Researcher: The target is glycerol-3-phosphate cytidyltransferase from the Microgenomates group: MKNKNNKYSLYYVAKMIKKQSNNKKVVMIGGSFDLIHVGHVRILEKAKKHGNILVVCLNSDAHIKTYKPAFRPIVSEMQRAEIVNNLKSVDYTFITESTEKGLYDLEIYNTLKPDVLILIKEKDRYKSRILTAKKLMGQFPDLKVIFIEPIYTDVSTTKIIEKILASQNTN

The starting design is an 82-residue minibinder: MTKKEMLEKENDAMNKYKEQLDGKDKKLLKKRKKELEKVKKEGQKLADSTKDGKDRKKLQQAVNDMALVLTDNKGISFVPAN

Modelled complex:
Amino acid sequence: MKNKNNKYSLYYVAKMIKKQSNNKKVVMIGGSFDLIHVGHVRILEKAKKHGNILVVCLNSDAHIKTYKPAFRPIVSEMQRAEIVNNLKSVDYTFITESTEKGLYDLEIYNTLKPDVLILIKEKDRYKSRILTAKKLMGQFPDLKVIFIEPIYTDVSTTKIIEKILASQNTN
Amino acid sequence: MTKKEMLEKENDAMNKYKEQLDGKDKKLLKKRKKELEKVKKEGQKLADSTKDGKDRKKLQQAVNDMALVLTDNKGISFVPAN
Repeated sequence: MKNKNNKYSLYYVAKMIKKQSNNKKVVMIGGSFDLIHVGHVRILEKAKKHGNILVVCLNSDAHIKTYKPAFRPIVSEMQRAEIVNNLKSVDYTFITESTEKGLYDLEIYNTLKPDVLILIKEKDRYKSRILTAKKLMGQFPDLKVIFIEPIYTDVSTTKIIEKILASQNTN
Repeated sequence: MTKKEMLEKENDAMNKYKEQLDGKDKKLLKKRKKELEKVKKEGQKLADSTKDGKDRKKLQQAVNDMALVLTDNKGISFVPAN
């Protein structure tokens, strides 16, 4: 971590949560949240219902660049963190420093000790996420994992980009 | 049976079993569990008889992954669509 005292560091968020009462249930969800849209807002509202404190594990710019087209992310990690952290359902946001592990970096679970991890039942990733969830729960026996269905809307980051590009052709 | 054929069989059986873990079709879940258990046993037998250390380690990892997925789902919940 380049700056573990910043507002969006894992260390800072874990420290702030530790100051709260010990009866607060901590829920964590990961994601990029690039070009935020109503689908993002709804999934975060759904995640918050599973606990008292919702923490977003935000993918860094470096991590996103390992699996998205070169022009992604559109919005920088600091700006994405600020936007997400100001959503009504979100209590804390931290940016991952791991380029390859992201949400599955064991340091997150050792430091934050979330009670619940929310995973989205995405078609392409669901099967690998089951195995990873069981590995995490083996190391963190108090961790619960909840798989929720994707929220399908008429909007996505890709669809937003496509619509903008199409509008240039209708001049 | 080759290492490649065993790993392909493992991947297929794992994916089919994992797909049923939300419990929507309990009969199919039971069938896929039995199929994965069978593949795990076949994989262990192949790993035990494989002399090449690198190949044996890879086969044993596939067996261990199947064993882990076959453990109970305590602590995992699946929120239905409706």

What does the site look like?

Modeller: The structures and the changes in binding are all computed, not measured. The target offers a helix bearing Tyr126, Lys127, Ile130, Leu131, Lys134, Lys135 and Met137, beside a strand running from Lys144 to Ile148. The binder's first and third helices rest against that helix, while its Gly75, Ser77 and Val79 form backbone hydrogen bonds with the strand. Each step is compared with the parent sequence, the best design up to that point.

Researcher: What does the replacement V79L do in the binder's strand?

Modeller: It ranks about the same, so valine stays. Val79 lies against the target's His50 and Ile146, whereas leucine reaches Ile146 and Ile148. Both keep the backbone bond to the target's Phe147, so this looks like an even trade in packing.

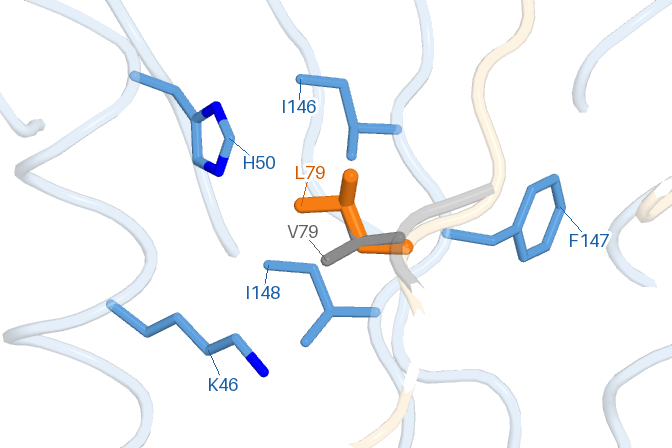
V79L near Lys46, His50, Ile146, Phe147 and Ile148, with the old side chain gray, the new one orange and target residues blue. In every panel, a dashed line is a polar contact in that particular model; only those that persist from model to model count as bonds in the text.

Researcher: And V79A together with A81F?

Modeller: That pair ranks far worse. Val79 loses most of its side chain, Ala81 grows bulky where it only grazed the target's Glu149, and the binder can no longer be placed reliably. Lost packing or crowding could be responsible, but the two replacements cannot be separated.

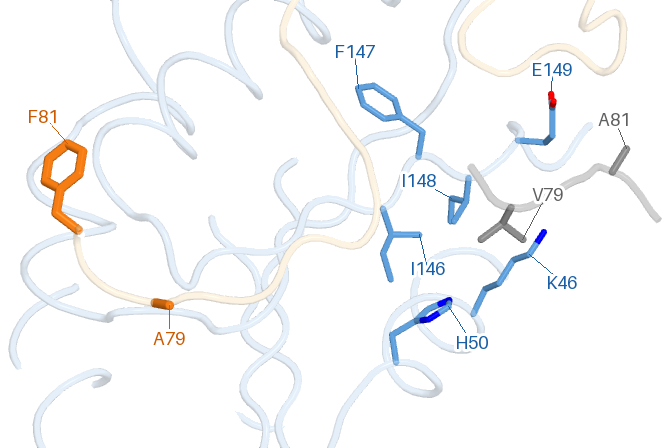
V79A and A81F laid onto the parent's pose, near target His50, Ile146, Ile148 and Glu149.

Researcher: What about R32Y, in the second helix?

Modeller: The predicted effect is positive, and this becomes the parent sequence. Neither arginine nor tyrosine makes a lasting contact with the target here, so the contacts do not explain the gain.

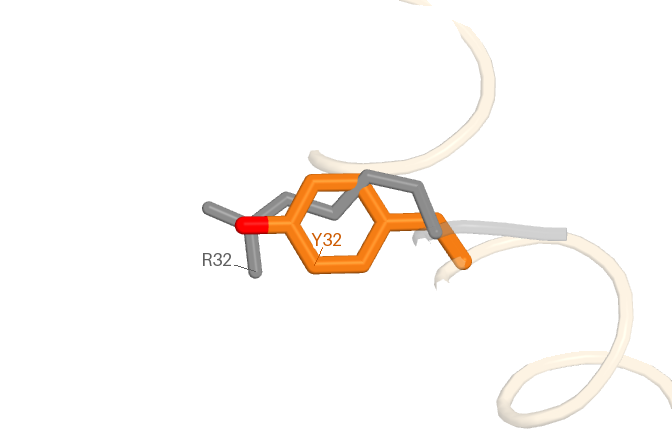
R32Y, with no target residue near enough to draw.

Researcher: How does D22Y fare, in the loop after the first helix?

Modeller: It is predicted to destabilize the complex greatly. Asp22 forms a salt bridge with the target's Lys121, and with tyrosine there is no dependable binding arrangement. The lost charge may matter, or the loop may not accommodate a large ring.

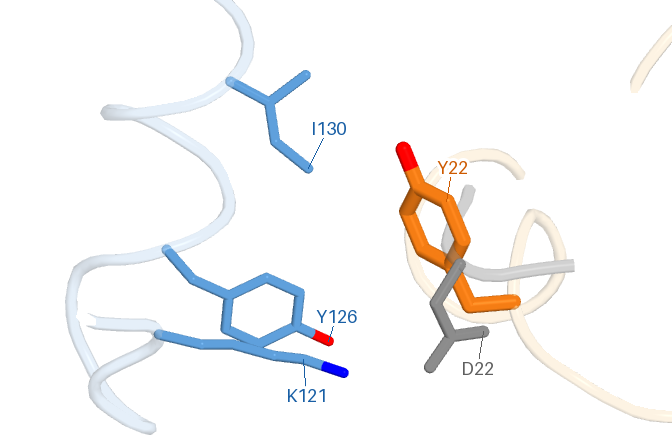
D22Y beside target Lys121, Tyr126 and Ile130.

Researcher: Suppose E19G is combined with I76T.

Modeller: The modelled interaction gets much weaker, and the binder's position becomes uncertain. In the parent sequence, Glu19 forms a salt bridge with the target's Lys127, and Ile76 nestles against its Lys134, Met137 and Phe147. Glycine removes a charge and tends to loosen helices, while threonine makes the strand less hydrophobic. Either could do the damage.

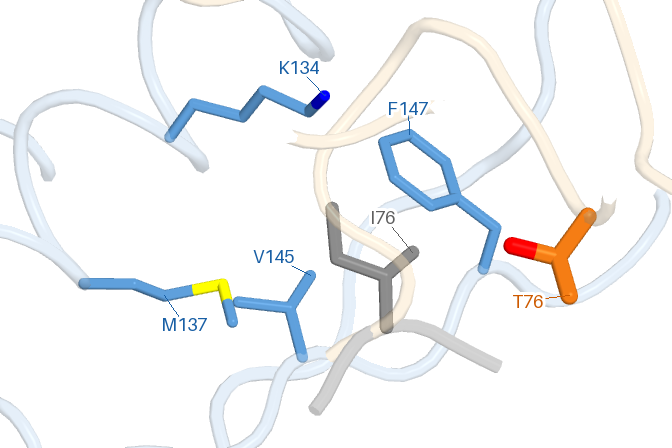
I76T laid onto the parent's pose, among target Lys134, Met137, Val145 and Phe147.

Researcher: What happens with L68P, in the third helix?

Modeller: It ranks far worse, with no trustworthy pose. Leu68 fits against the target's Leu131, Lys134 and Lys135, and lysines offer long hydrocarbon stems for such packing. Proline has less reach and lacks the backbone hydrogen a helix needs, so it probably disturbs both packing and helix.

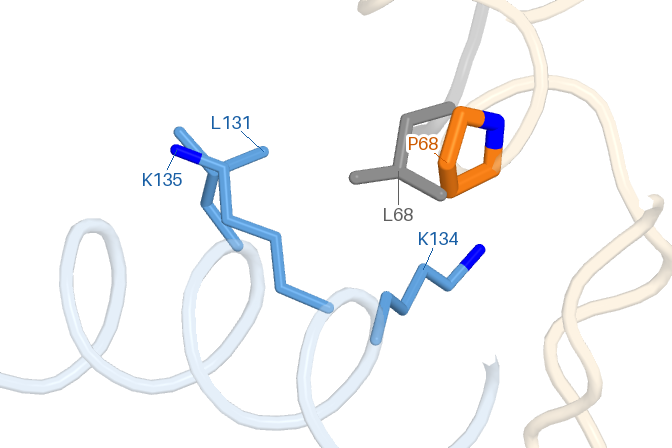
L68P laid onto the parent's pose, facing target Leu131, Lys134 and Lys135.

Researcher: And L68Y with N73Y?

Modeller: The predicted effect is strongly negative, and no clear docking emerges. Besides changing the leucine, this removes the Asn73 side chain, at a loop position that hydrogen-bonds to the target's Lys134. Rings may crowd that lysine, though neither replacement is isolated.

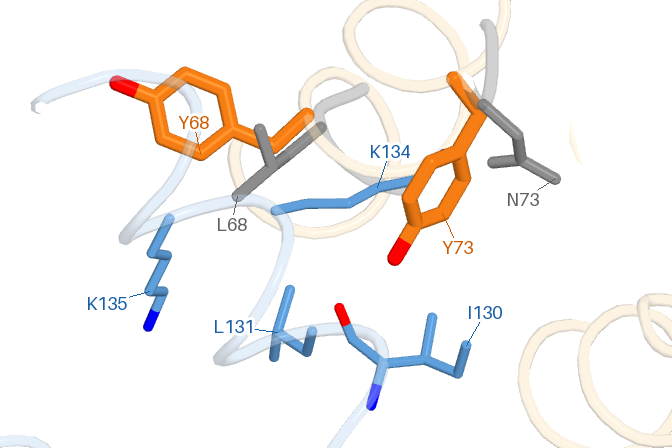
L68Y and N73Y laid onto the parent's pose, near target Ile130, Leu131, Lys134 and Lys135.

Researcher: What comes of D72E plus I76R?

Modeller: Together they are predicted to destabilize the complex severely, leaving its geometry unresolved. The binder's Asp72 only brushes the target's Lys134, and glutamate keeps its charge. Arginine brings a charge into Ile76's hydrophobic contact with the target's Met137 and Phe147, making it the likelier cause, though that is an inference.

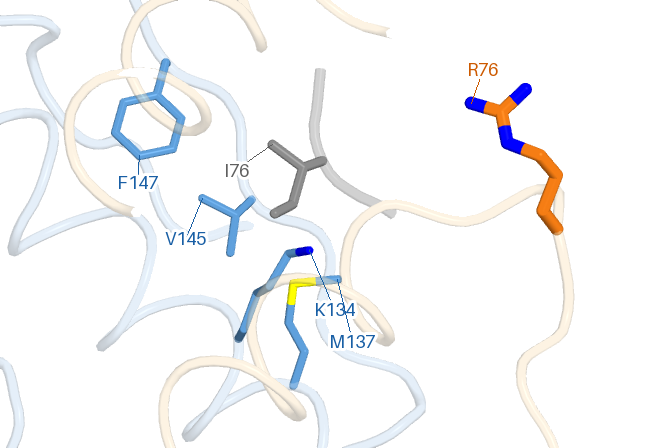
I76R laid onto the parent's pose, among target Lys134, Met137, Val145 and Phe147.

Researcher: How does D22K compare with the parent sequence?

Modeller: It ranks far worse, and the binder finds no settled position. Lysine puts a positive charge where aspartate paired with the target's Lys121. Repulsion is plausible, but neutral tyrosine also does badly, so losing aspartate may be the common problem.

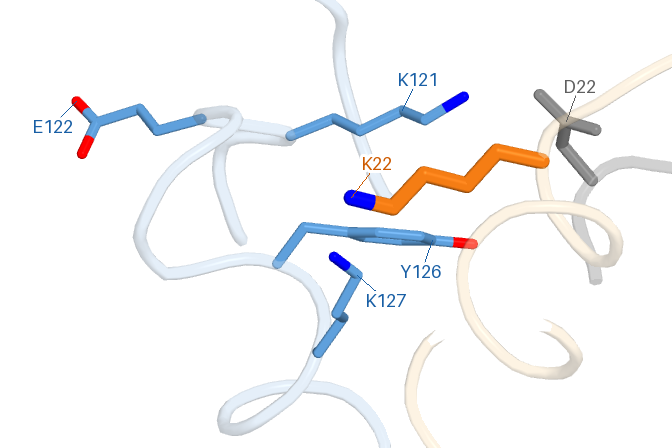
D22K laid onto the parent's pose, near target Lys121, Glu122, Tyr126 and Lys127.

Researcher: What about N15S with L68I?

Modeller: The modelled interaction becomes far weaker, with no reliable placement. Serine shortens a first-helix residue that leans on the target's Lys127. Isoleucine keeps position 68 hydrophobic but branches nearer the backbone, which may fit less well against the target's Leu131. The share of each is unknown.

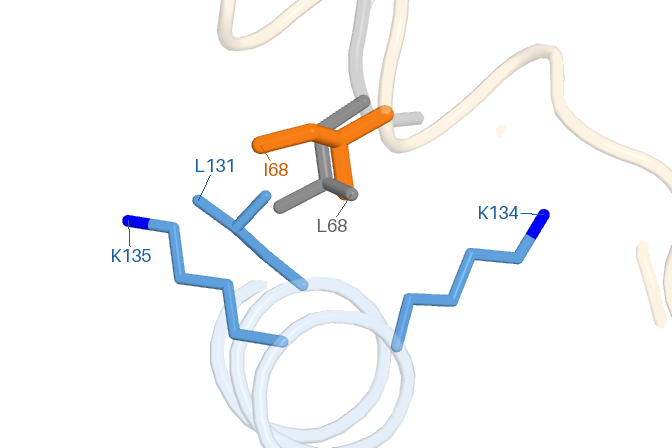
L68I beside target Leu131, Lys134 and Lys135.

Researcher: And E19D, in the first helix?

Modeller: The predicted effect is neutral, and Glu19 stays. Aspartate keeps the salt bridge to the target's Lys127 but gives up the packing against it, while the binder's Val79 gains contact with the target's Ile146. Either length of acidic side chain seems acceptable.

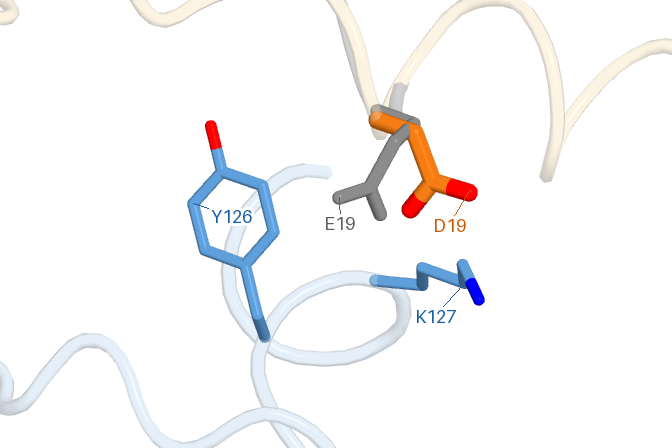
E19D beside target Tyr126 and Lys127.

Researcher: What do N73D and S77M do together?

Modeller: They rank far worse, and the arrangement of the complex is unclear. In the parent sequence, Asn73 hydrogen-bonds to the target's Lys134, and Ser77 pairs with its Val145 and Phe147 through the backbone. In principle the new residues could do the same, so these contacts offer no clear explanation.

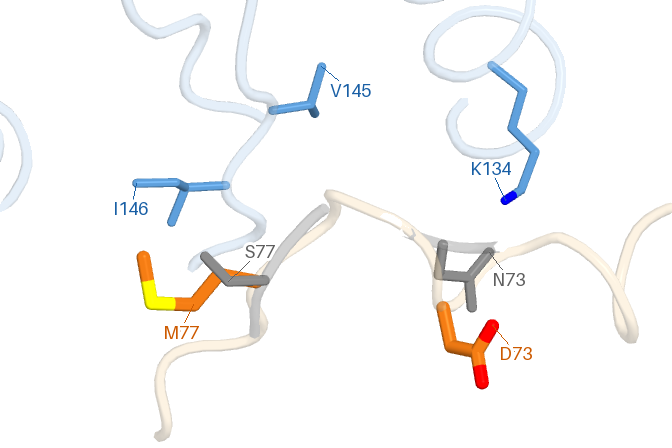
S77M and N73D near target Lys134, Val145 and Ile146.

Researcher: How about D65W, in the third helix?

Modeller: Its predicted effect is heavily negative. Asp65 sits against the target's Leu131, and with tryptophan no convincing pose appears. Although that neighbour is hydrophobic, so large a ring may not fit well.

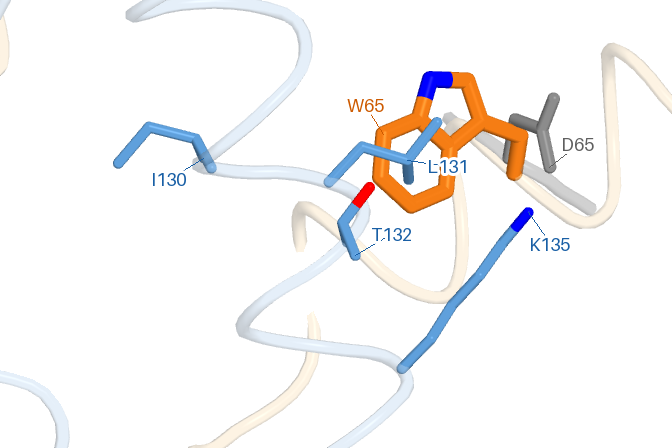
D65W laid onto the parent's pose, near target Ile130, Leu131, Thr132 and Lys135.

Researcher: What follows from K18L with D65N?

Modeller: The modelled interaction gets much stronger, and both replacements join R32Y in the parent sequence. Lys18, in the first helix, lies against the target's Lys127 and Ile130 and hydrogen-bonds to the Lys127 backbone. Leu18 keeps that packing, extends it to the target's Tyr126, and makes a backbone hydrogen bond with Tyr126 instead. Asn65 touches the target's Leu131 as aspartate did.

Elsewhere, the binder's Glu10 gains a salt bridge to Lys127, and its Met14 settles against the same lysine. Its Leu21 leaves Ile130, and its Asp22 loses the bridge to Lys121, so that bridge appears dispensable here. Leucine plausibly suits a hydrophobic patch ringed by lysines better than another positive charge does, but neither replacement can be credited alone.

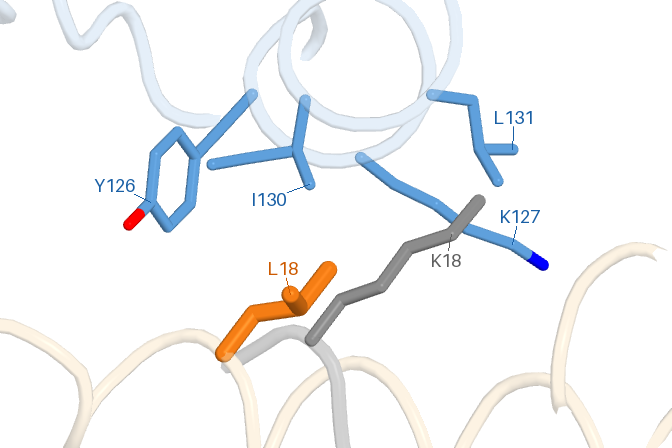
K18L against target Tyr126, Lys127, Ile130 and Leu131.

Researcher: What does N65F do from there?

Modeller: It ranks far worse. Phenylalanine still meets the target's Leu131, but the binder's Phe78 and Ala81 lose contact with the target's Ile130 and Glu149, respectively. A bulky ring here may shift the binder, which would fit the tryptophan result too.

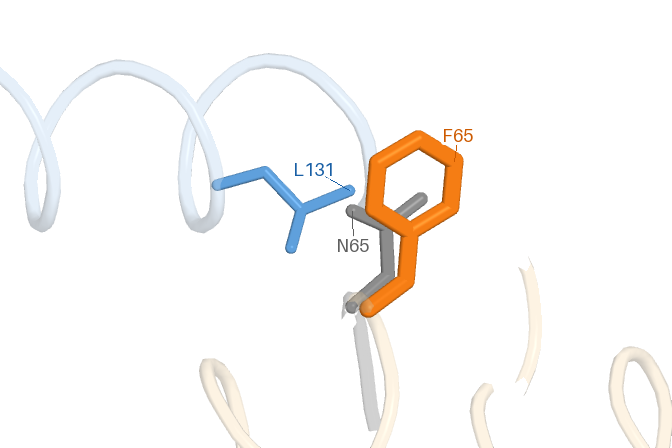
N65F beside target Leu131.

Researcher: And E10W, in the first helix?

Modeller: It is predicted to destabilize the complex markedly. Glu10's salt bridge with the target's Lys127 disappears, and tryptophan makes no consistent contact in return. The binder's Asp72 also loses a backbone hydrogen bond to the target's Lys134. The charge pair probably helps hold this helix in place.

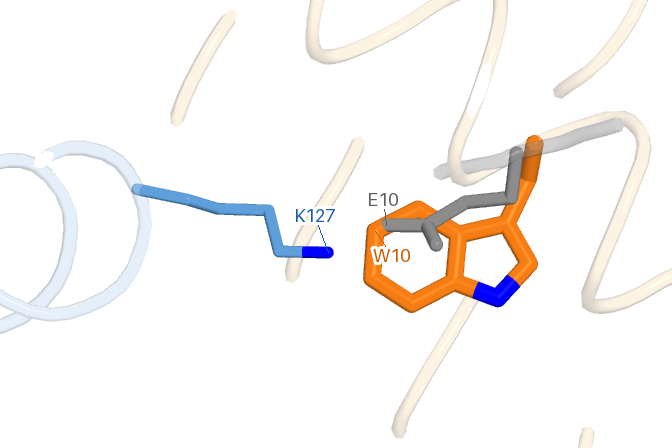
E10W near target Lys127.

Researcher: Which design is best overall?

Modeller: The one carrying K18L, R32Y and D65N, which ranks far better than the start and has a confidently predicted interface: MTKKEMLEKENDAMNKYLEQLDGKDKKLLKKYKKELEKVKKEGQKLADSTKDGKDRKKLQQAVNNMALVLTDNKGISFVPAN

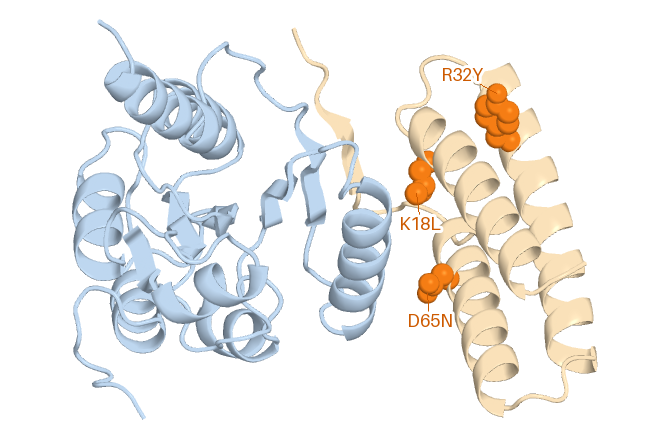
The whole complex, with the target pale blue, the binder pale orange, and Leu18, Tyr32 and Asn65 as orange spheres.

Researcher: So what does this target want from a binder?

Modeller: The predictions favor a strand that pairs with the target's Val145 and Phe147 and carries hydrophobic side chains: Ile76, Phe78, and valine or leucine at 79. Against the target's helix they favor Leu68, and Leu18 together with Asn65. The target's lysines suit acidic or polar partners: Glu10 for Lys127, an acid at 19, and Asn73 with the neighbouring backbone for Lys134. The binder's Tyr32 is favored for reasons the interface does not show.

In the binder, they argue against large rings at 10 and 65, tyrosine or lysine in place of Asp22, and proline at 68. Polar or charged residues at 76 and other shapes at 68 also look risky, though that evidence comes only from paired replacements.